# Reshaping a minibinder against creatinine amidohydrolase

The target is creatinine amidohydrolase from Bacillota, and the starting design is a 68-residue minibinder with four helices. All structures and binding effects described here come from computer models, not from measurements.

Target sequence: MTENKMNNQIEYMKRPEVEAAFEKYNTVILPIGATEQHGPHMPYGTDTYLAHEMSVRLAKKIKSLILPAMPFGYSWVWRDIPGSVVISVEHVKGIVKDIAHSMARNGMEKMIIINGHGANDSALKYAVRELSDEINMEIYYFTYPGLKEASKHSESEKWHGMVHACELETSWLLTVYPELCDMDKAVKEYPNDREAVKYHNSSLPMGALSNSGVFGDATKATKEKGEVMMEELVNYMFDILEGK

Starting design: MDFEELSDEELEVLFEEIIDMADNGELTDYFDDSDFEQLILVISDYIEENGVNDEGDIAIGILEMHLI

The predicted pose of the binder on its target:
Amino acid sequence: MTENKMNNQIEYMKRPEVEAAFEKYNTVILPIGATEQHGPHMPYGTDTYLAHEMSVRLAKKIKSLILPAMPFGYSWVWRDIPGSVVISVEHVKGIVKDIAHSMARNGMEKMIIINGHGANDSALKYAVRELSDEINMEIYYFTYPGLKEASKHSESEKWHGMVHACELETSWLLTVYPELCDMDKAVKEYPNDREAVKYHNSSLPMGALSNSGVFGDATKATKEKGEVMMEELVNYMFDILEGK
Amino acid sequence: MDFEELSDEELEVLFEEIIDMADNGELTDYFDDSDFEQLILVISDYIEENGVNDEGDIAIGILEMHLI
């Protein structure tokens, strides 16, 4: 057995390495993201890159393998924006369940799903609940846990740096792929909350309320804040997994 | 639940509870999308009437981020 490359990311391993790893590891992480617009300054892969980075950092604290990230999710609110890919809730649930069955079949005892896209959460919740009736595996799922601490670093006027293509997401991506961020194009946009609610109650996609595709203030993002906030999210997941 | 009938003091407690529920992965165990929509309106009205409230502002961000 050799560990001379990426020592826990399955997509970089050859069969003998994976076979040996399945004898040594009982835990696997599934990162899941989306392909959707993230304003004029960040790439469509943002959610996927963030989920994967959180997975890599968490795996430094726990003994775990990492699956290839799932790069498509339930991006319904952005369906009219070119390049956004909408996987139905039913299919996100189904794919996650198939992955979990594949891992359990070959001896994994625990699966940790790290989700970079908020709208995936309901599909993950119900996938995990259905899996509890189907396989004997301990499953966790996380959608940006620990935002209370992370949001304390925000300099945004509203929403403590949250929502979409925002201060928090932009700051996080600057820690992972600063070269993919075009900060000269970052903007501030706060679509009206009351109009957003009307879209939530209808078949109209809320994304249409934002001209730039930003919900928040991306101009406040920094790499330095992103590093601190990313570590706080990872520590929060670690604490939950350790039973704290 | 009828969130519009909560007092300002009850809402302020709820802001902290929303944040804690989200951090613990429990938010959708207590609230569905319709609850999120009502909460966003009620909290927005609270902030318009009472001025900036950090916990209320965080709660709105969490609820919206969860829906998008």

The binder's first helix lies against target G146, L147, K148 and Y236, while its second reaches K125 and R129. The third follows the target helix bearing D193, R194, V197 and H200. The fourth runs along the target's K158–V163 loop, and the binder's terminal I68 settles among target W78, H164, M206 and F215.

Each variant is built on the best design so far, called the template, and compared with it. Replacements always refer to binder residues.

## L41→E

Carrying L41→E, the binder forms a predicted interaction that matches the template's. Leucine on the third helix rests against target R194 and V197, whereas glutamate only grazes them and forms no salt bridge with the arginine. That packing appears dispensable. The template stays.

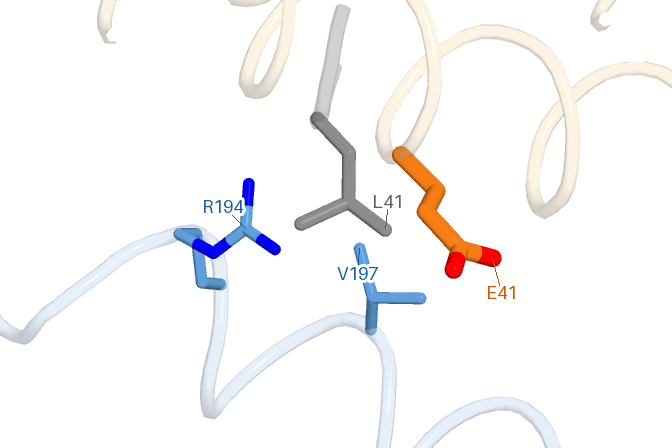
L41→E beside target R194 and V197, with the old side chain gray, the new one orange and target residues blue. Throughout, dashed lines are the polar contacts of just the one model drawn; a bond that most other predictions lack is treated as absent in the text.

## H66→N

H66→N leaves predicted binding unchanged. Histidine, late in the fourth helix, leans on target D121, while the smaller asparagine merely brushes G118, A119 and D121. The ring seems to add little in this template, which is retained.

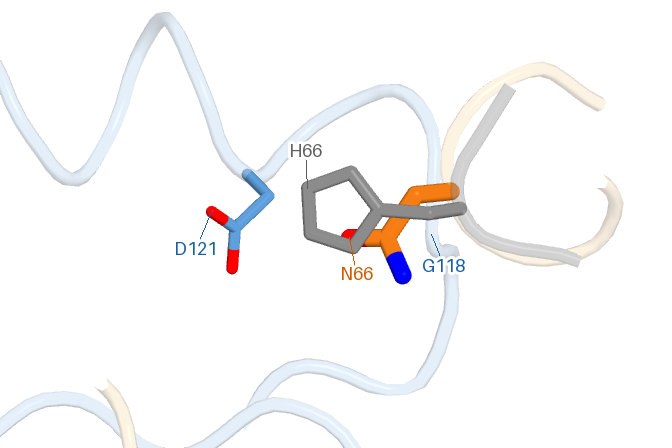
H66→N with target G118 and D121.

## E48→D

In silico, the E48→D variant's affinity is on par with the template's. Both acids form a salt bridge from the third helix to target R194, whose long, flexible side chain can probably accommodate a shorter partner. E48 stays.

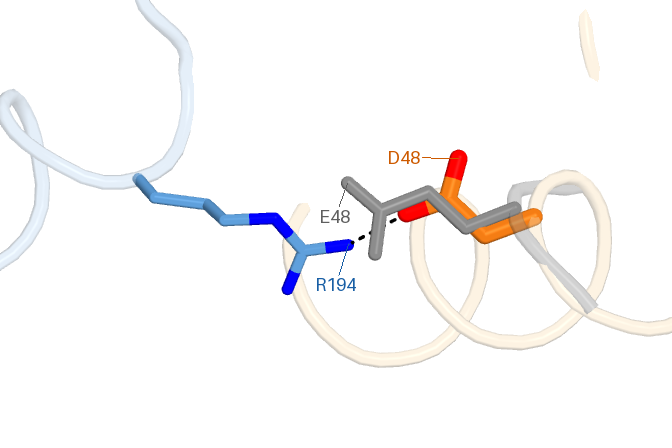
E48→D with target R194.

## I58→K/I60→M

The predicted outcome for I58→K/I60→M is a wash. On the fourth helix, I58 packs against target H160 and M162. Lysine keeps the first contact but trades the second for a hydrogen bond to S151. Methionine at binder position 60 preserves packing on target W159 and adds D193.

Elsewhere, binder E16 loses its salt bridge to target K148. Gains and losses may cancel, and neither replacement is kept.

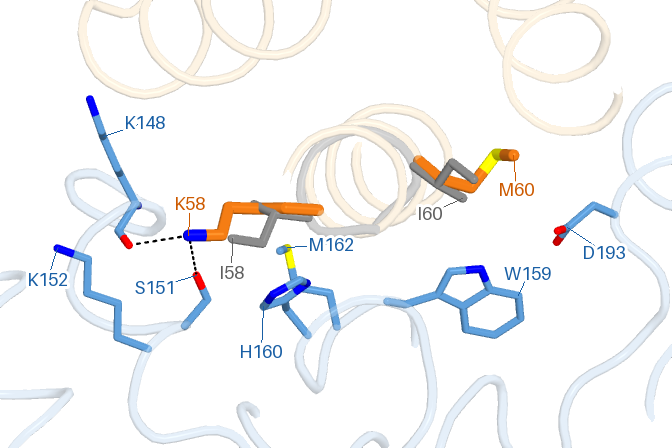
I58→K/I60→M with target S151, W159, H160, M162 and D193.

## A22→Q

The A22→Q variant looks like a better binder than the template in the model. Alanine on the first helix has no lasting contact with the target. Glutamine reaches across to hydrogen-bond with the backbone of target T143 and Y144 and pack against L147.

A long side chain ending in an amide suits exposed backbone beside a hydrophobic residue, which probably explains the gain. This variant becomes the template.

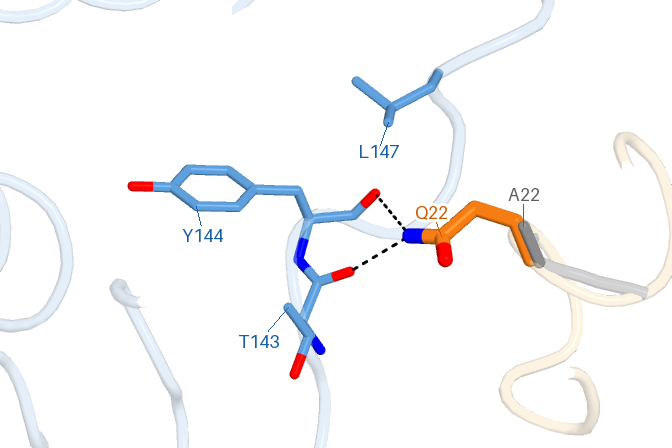
A22→Q with target T143, Y144 and L147.

## N24→V

Following N24→V, the modelled complex is less stable. In the current template, this first-helix asparagine hydrogen-bonds to target Y236. Valine has no polar side-chain group and only skims Y236 and I240, so it apparently gives up a useful bond for little packing. N24 stays.

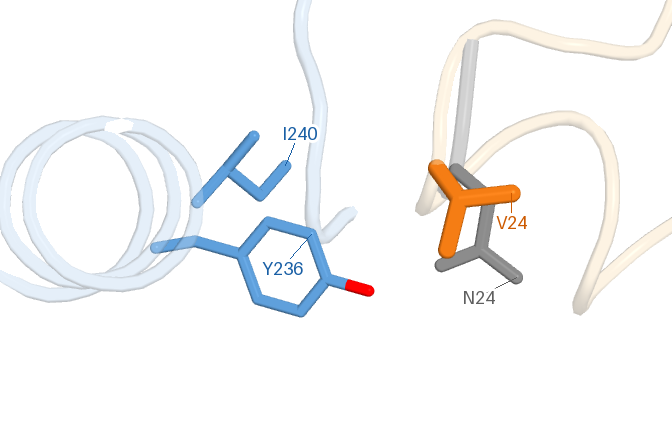
N24→V with target Y236 and I240.

## D57→E

With D57→E, the predicted interaction is weaker than the template's. Aspartate on the fourth helix nestles against target K158, W159 and H160, hydrogen-bonding to the backbone of the last two and to the histidine side chain. Glutamate keeps only the K158 packing and the W159 backbone bond.

The charge is the same, so the extra carbon probably puts the acid out of register with this loop. D57 is retained.

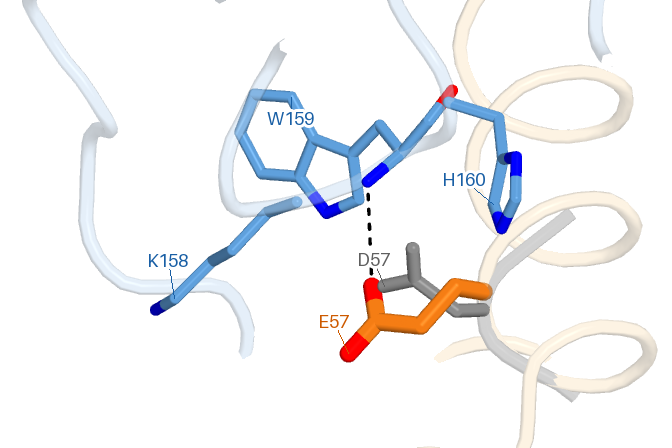
D57→E with target K158, W159 and H160.

## I40→L/I68→P

I40→L/I68→P greatly weakens predicted binding. In the template, I40 on the third helix touches target V197, and I68 sits against W78, H164, H200 and F215. The variant cannot be placed reliably on the target, so its contacts are unknown.

Proline's short, rigid ring may fit the terminal pocket poorly, but the two replacements cannot be judged separately. Both are dropped.

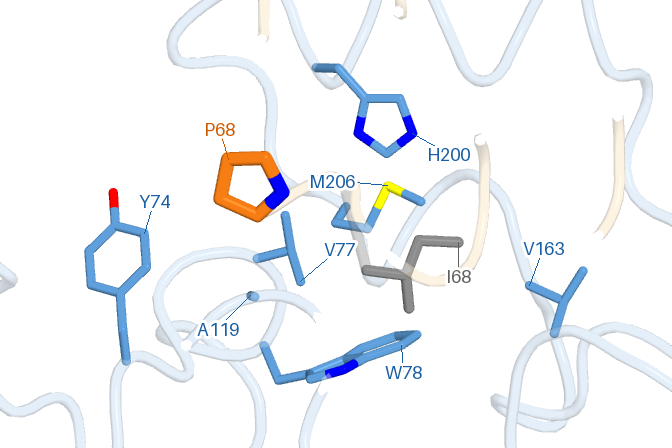
I68→P, overlaid on the template's pose, with target V77, W78, V163, H200 and M206.

## I58→M

In silico, the I58→M variant's affinity improves greatly over the template's. Methionine preserves isoleucine's packing on target H160 and M162 and extends to L147 and K148. Binder D54 also gains hydrogen bonds to target H160, and binder H66 gains one to target D121.

A flexible, unbranched, nonpolar chain seems well suited to spanning these two target segments. Lysine is also long, but its charged tip found S151 instead, in a paired variant that brought no gain. I58→M joins the template.

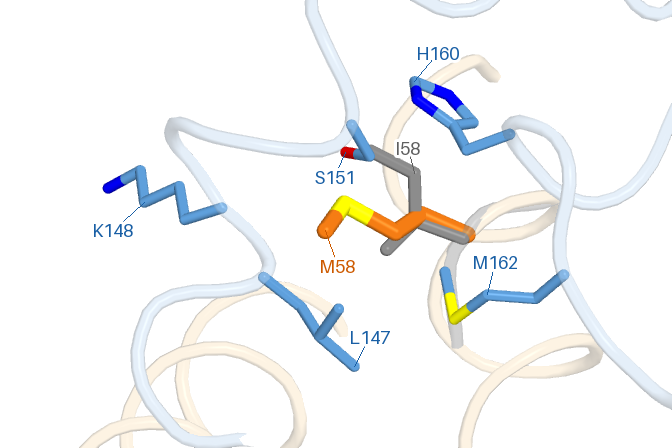
I58→M with target L147, K148, H160 and M162.

## E48→Q

The computed outcome for E48→Q is a loss. Glutamine is about the size of glutamate but neutral, and the salt bridge to target R194 disappears with no stable contact in its place. Since aspartate was tolerated earlier, charge seems to matter more than length here. E48 stays.

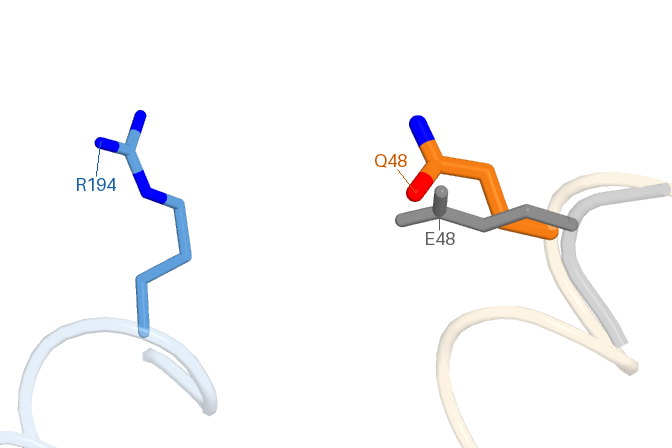
E48→Q with target R194.

## G61→P/I68→V

The G61→P/I68→V variant looks like a far worse binder in the model. Proline packs on target W159, V163 and M162, which glycine scarcely reaches, but it removes a backbone hydrogen-bond donor within the fourth helix. Valine keeps the terminal backbone bond to target W78 and the packing on W78 and H164, yet loses H200 and F215.

A strained helix, an underfilled pocket or both could be responsible. The template is unchanged.

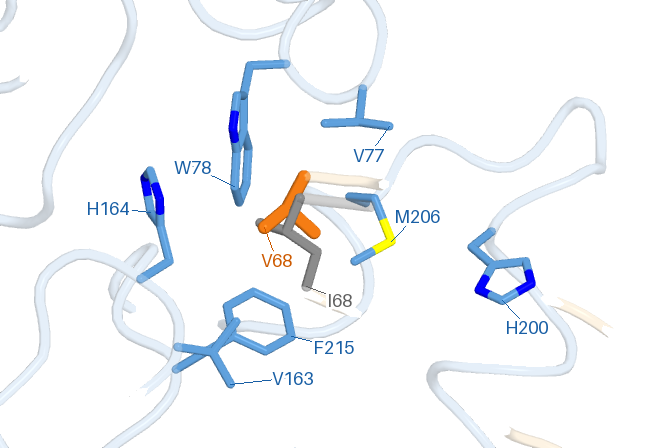
I68→V with target W78, H164, H200 and F215.

## S44→A/E64→M

Following S44→A/E64→M, the complex is predicted to be more stable. On the third helix, serine makes only glancing contact with target D193 and R194, whereas alanine packs on R194. On the fourth, E64 touches target V163 and hydrogen-bonds to H200, but lies close to the like-charged D193. Methionine gives up that bond and packs against W159, V163, D193 and F215.

Relieved repulsion and broader nonpolar contact are plausible causes, although neither replacement is tested alone. Both enter the template.

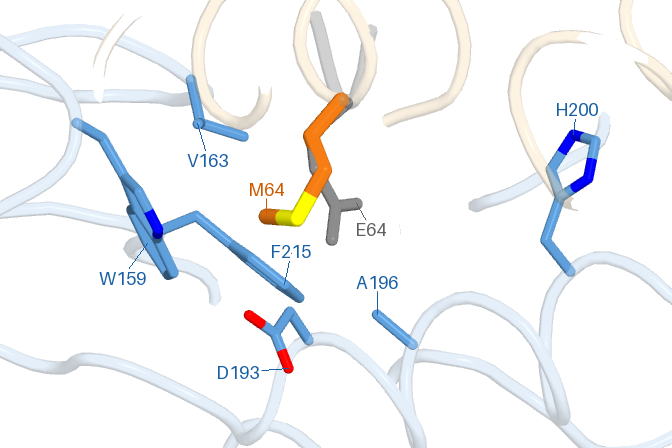
E64→M with target W159, V163, D193, H200 and F215.

## H66→V/I68→R

Carrying H66→V/I68→R, the binder forms a much weaker predicted interaction. Valine loses histidine's hydrogen bond to target D121 and its packing on T143, and only grazes G118 and A119. Arginine forms salt bridges to target E36 and E169 and hydrogen bonds to H117, Y144 and H164, while abandoning isoleucine's contacts with W78 and F215.

These new bonds may not repay the cost of stripping water from a charged group and losing aromatic neighbors, though H66→V could also contribute. Neither replacement is kept.

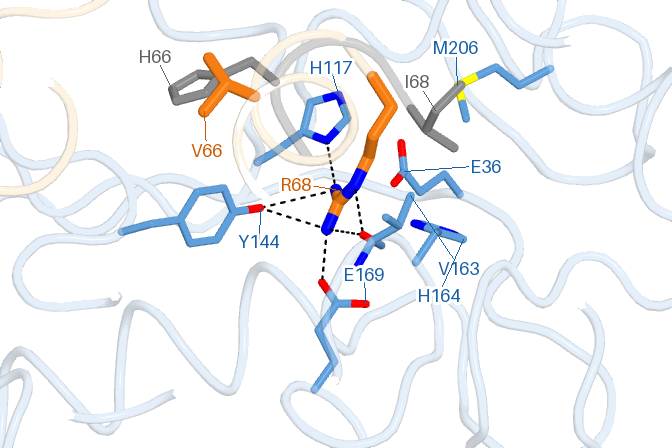
H66→V/I68→R with target E36, H117, Y144, H164 and E169.

## D45→S/L67→Q

D45→S/L67→Q weakens predicted binding. Serine on the third helix loses aspartate's salt bridge to target R194 and finds no regular partner. Glutamine, at the end of the fourth helix, gives up leucine's packing on target H200 and just brushes V77. Either loss could explain the decline, and the template stands.

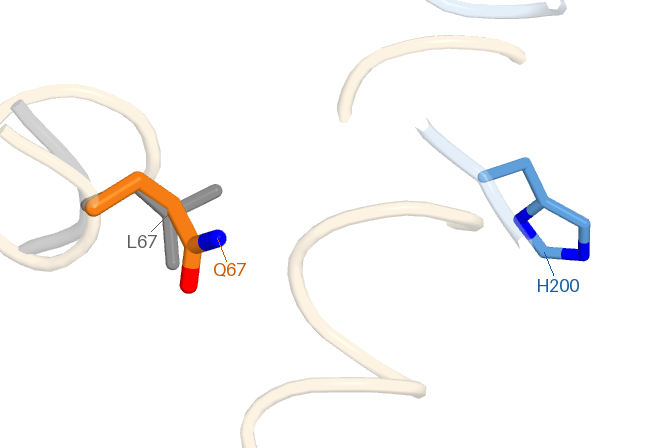
L67→Q with target H200.

## E16→K

In silico, the E16→K variant's affinity is level with the template's. This first-helix glutamate formed a salt bridge with target K148 in the starting design but now hardly reaches it, and lysine makes no persistent contact. Reversing the charge probably costs little because the position is peripheral. E16 stays.

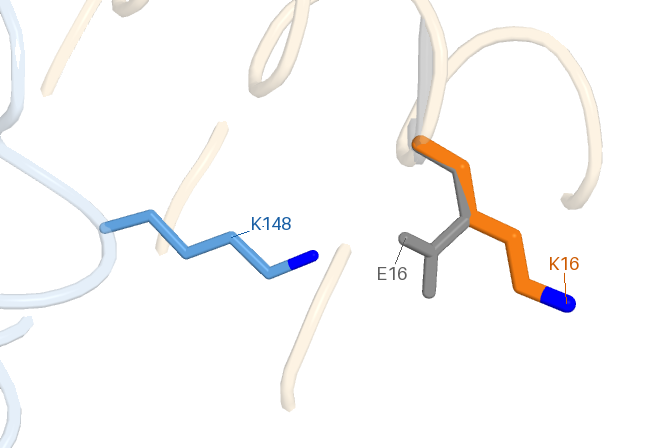
E16→K with target K148.

## The final design

The best design carries A22→Q/S44→A/I58→M/E64→M. It is predicted to bind far better than the starting design, with a confidently modelled interface.

Final sequence: MDFEELSDEELEVLFEEIIDMQDNGELTDYFDDSDFEQLILVIADYIEENGVNDEGDMAIGILMMHLI

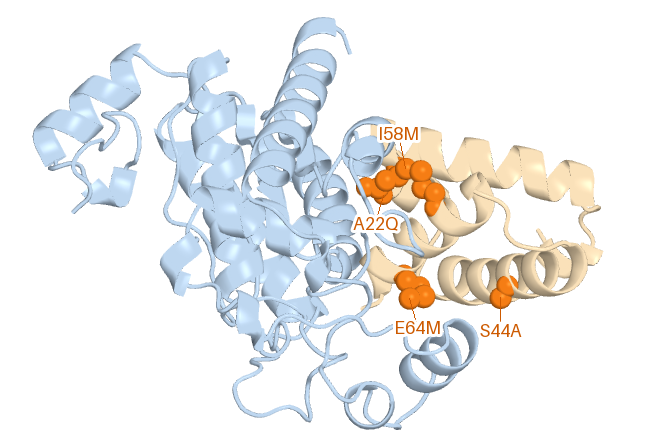
The final complex, with the target pale blue, the binder pale orange and side chains that differ from the start as orange spheres.

## What the predictions favor against this target

The predictions favor flexible nonpolar side chains along the target's W159–V163 loop. Methionine at binder position 58 has the clearest support. Methionine at 64, evaluated together with alanine at 44, also avoids placing an acid beside target D193.

Polar positions need the right reach and chemistry. On the binder, Q22 meets the backbone of target T143 and Y144, N24 bonds to target Y236, and the short D57 fits the target's K158–H160 stretch better than glutamate. Target R194 favors an acid at binder position 48, and possibly at 45. Binder positions 16 and 41 tolerated the replacements tried, as did 66 with asparagine in the starting design.

Isoleucine remains the preferred occupant of the pocket around target W78 and F215. Every variant altering binder I68 fared far worse in the predictions, though each carried a second replacement. The models therefore counsel against shrinking or charging this residue, against proline within the fourth helix, and against assuming that more polar bonds mean tighter binding.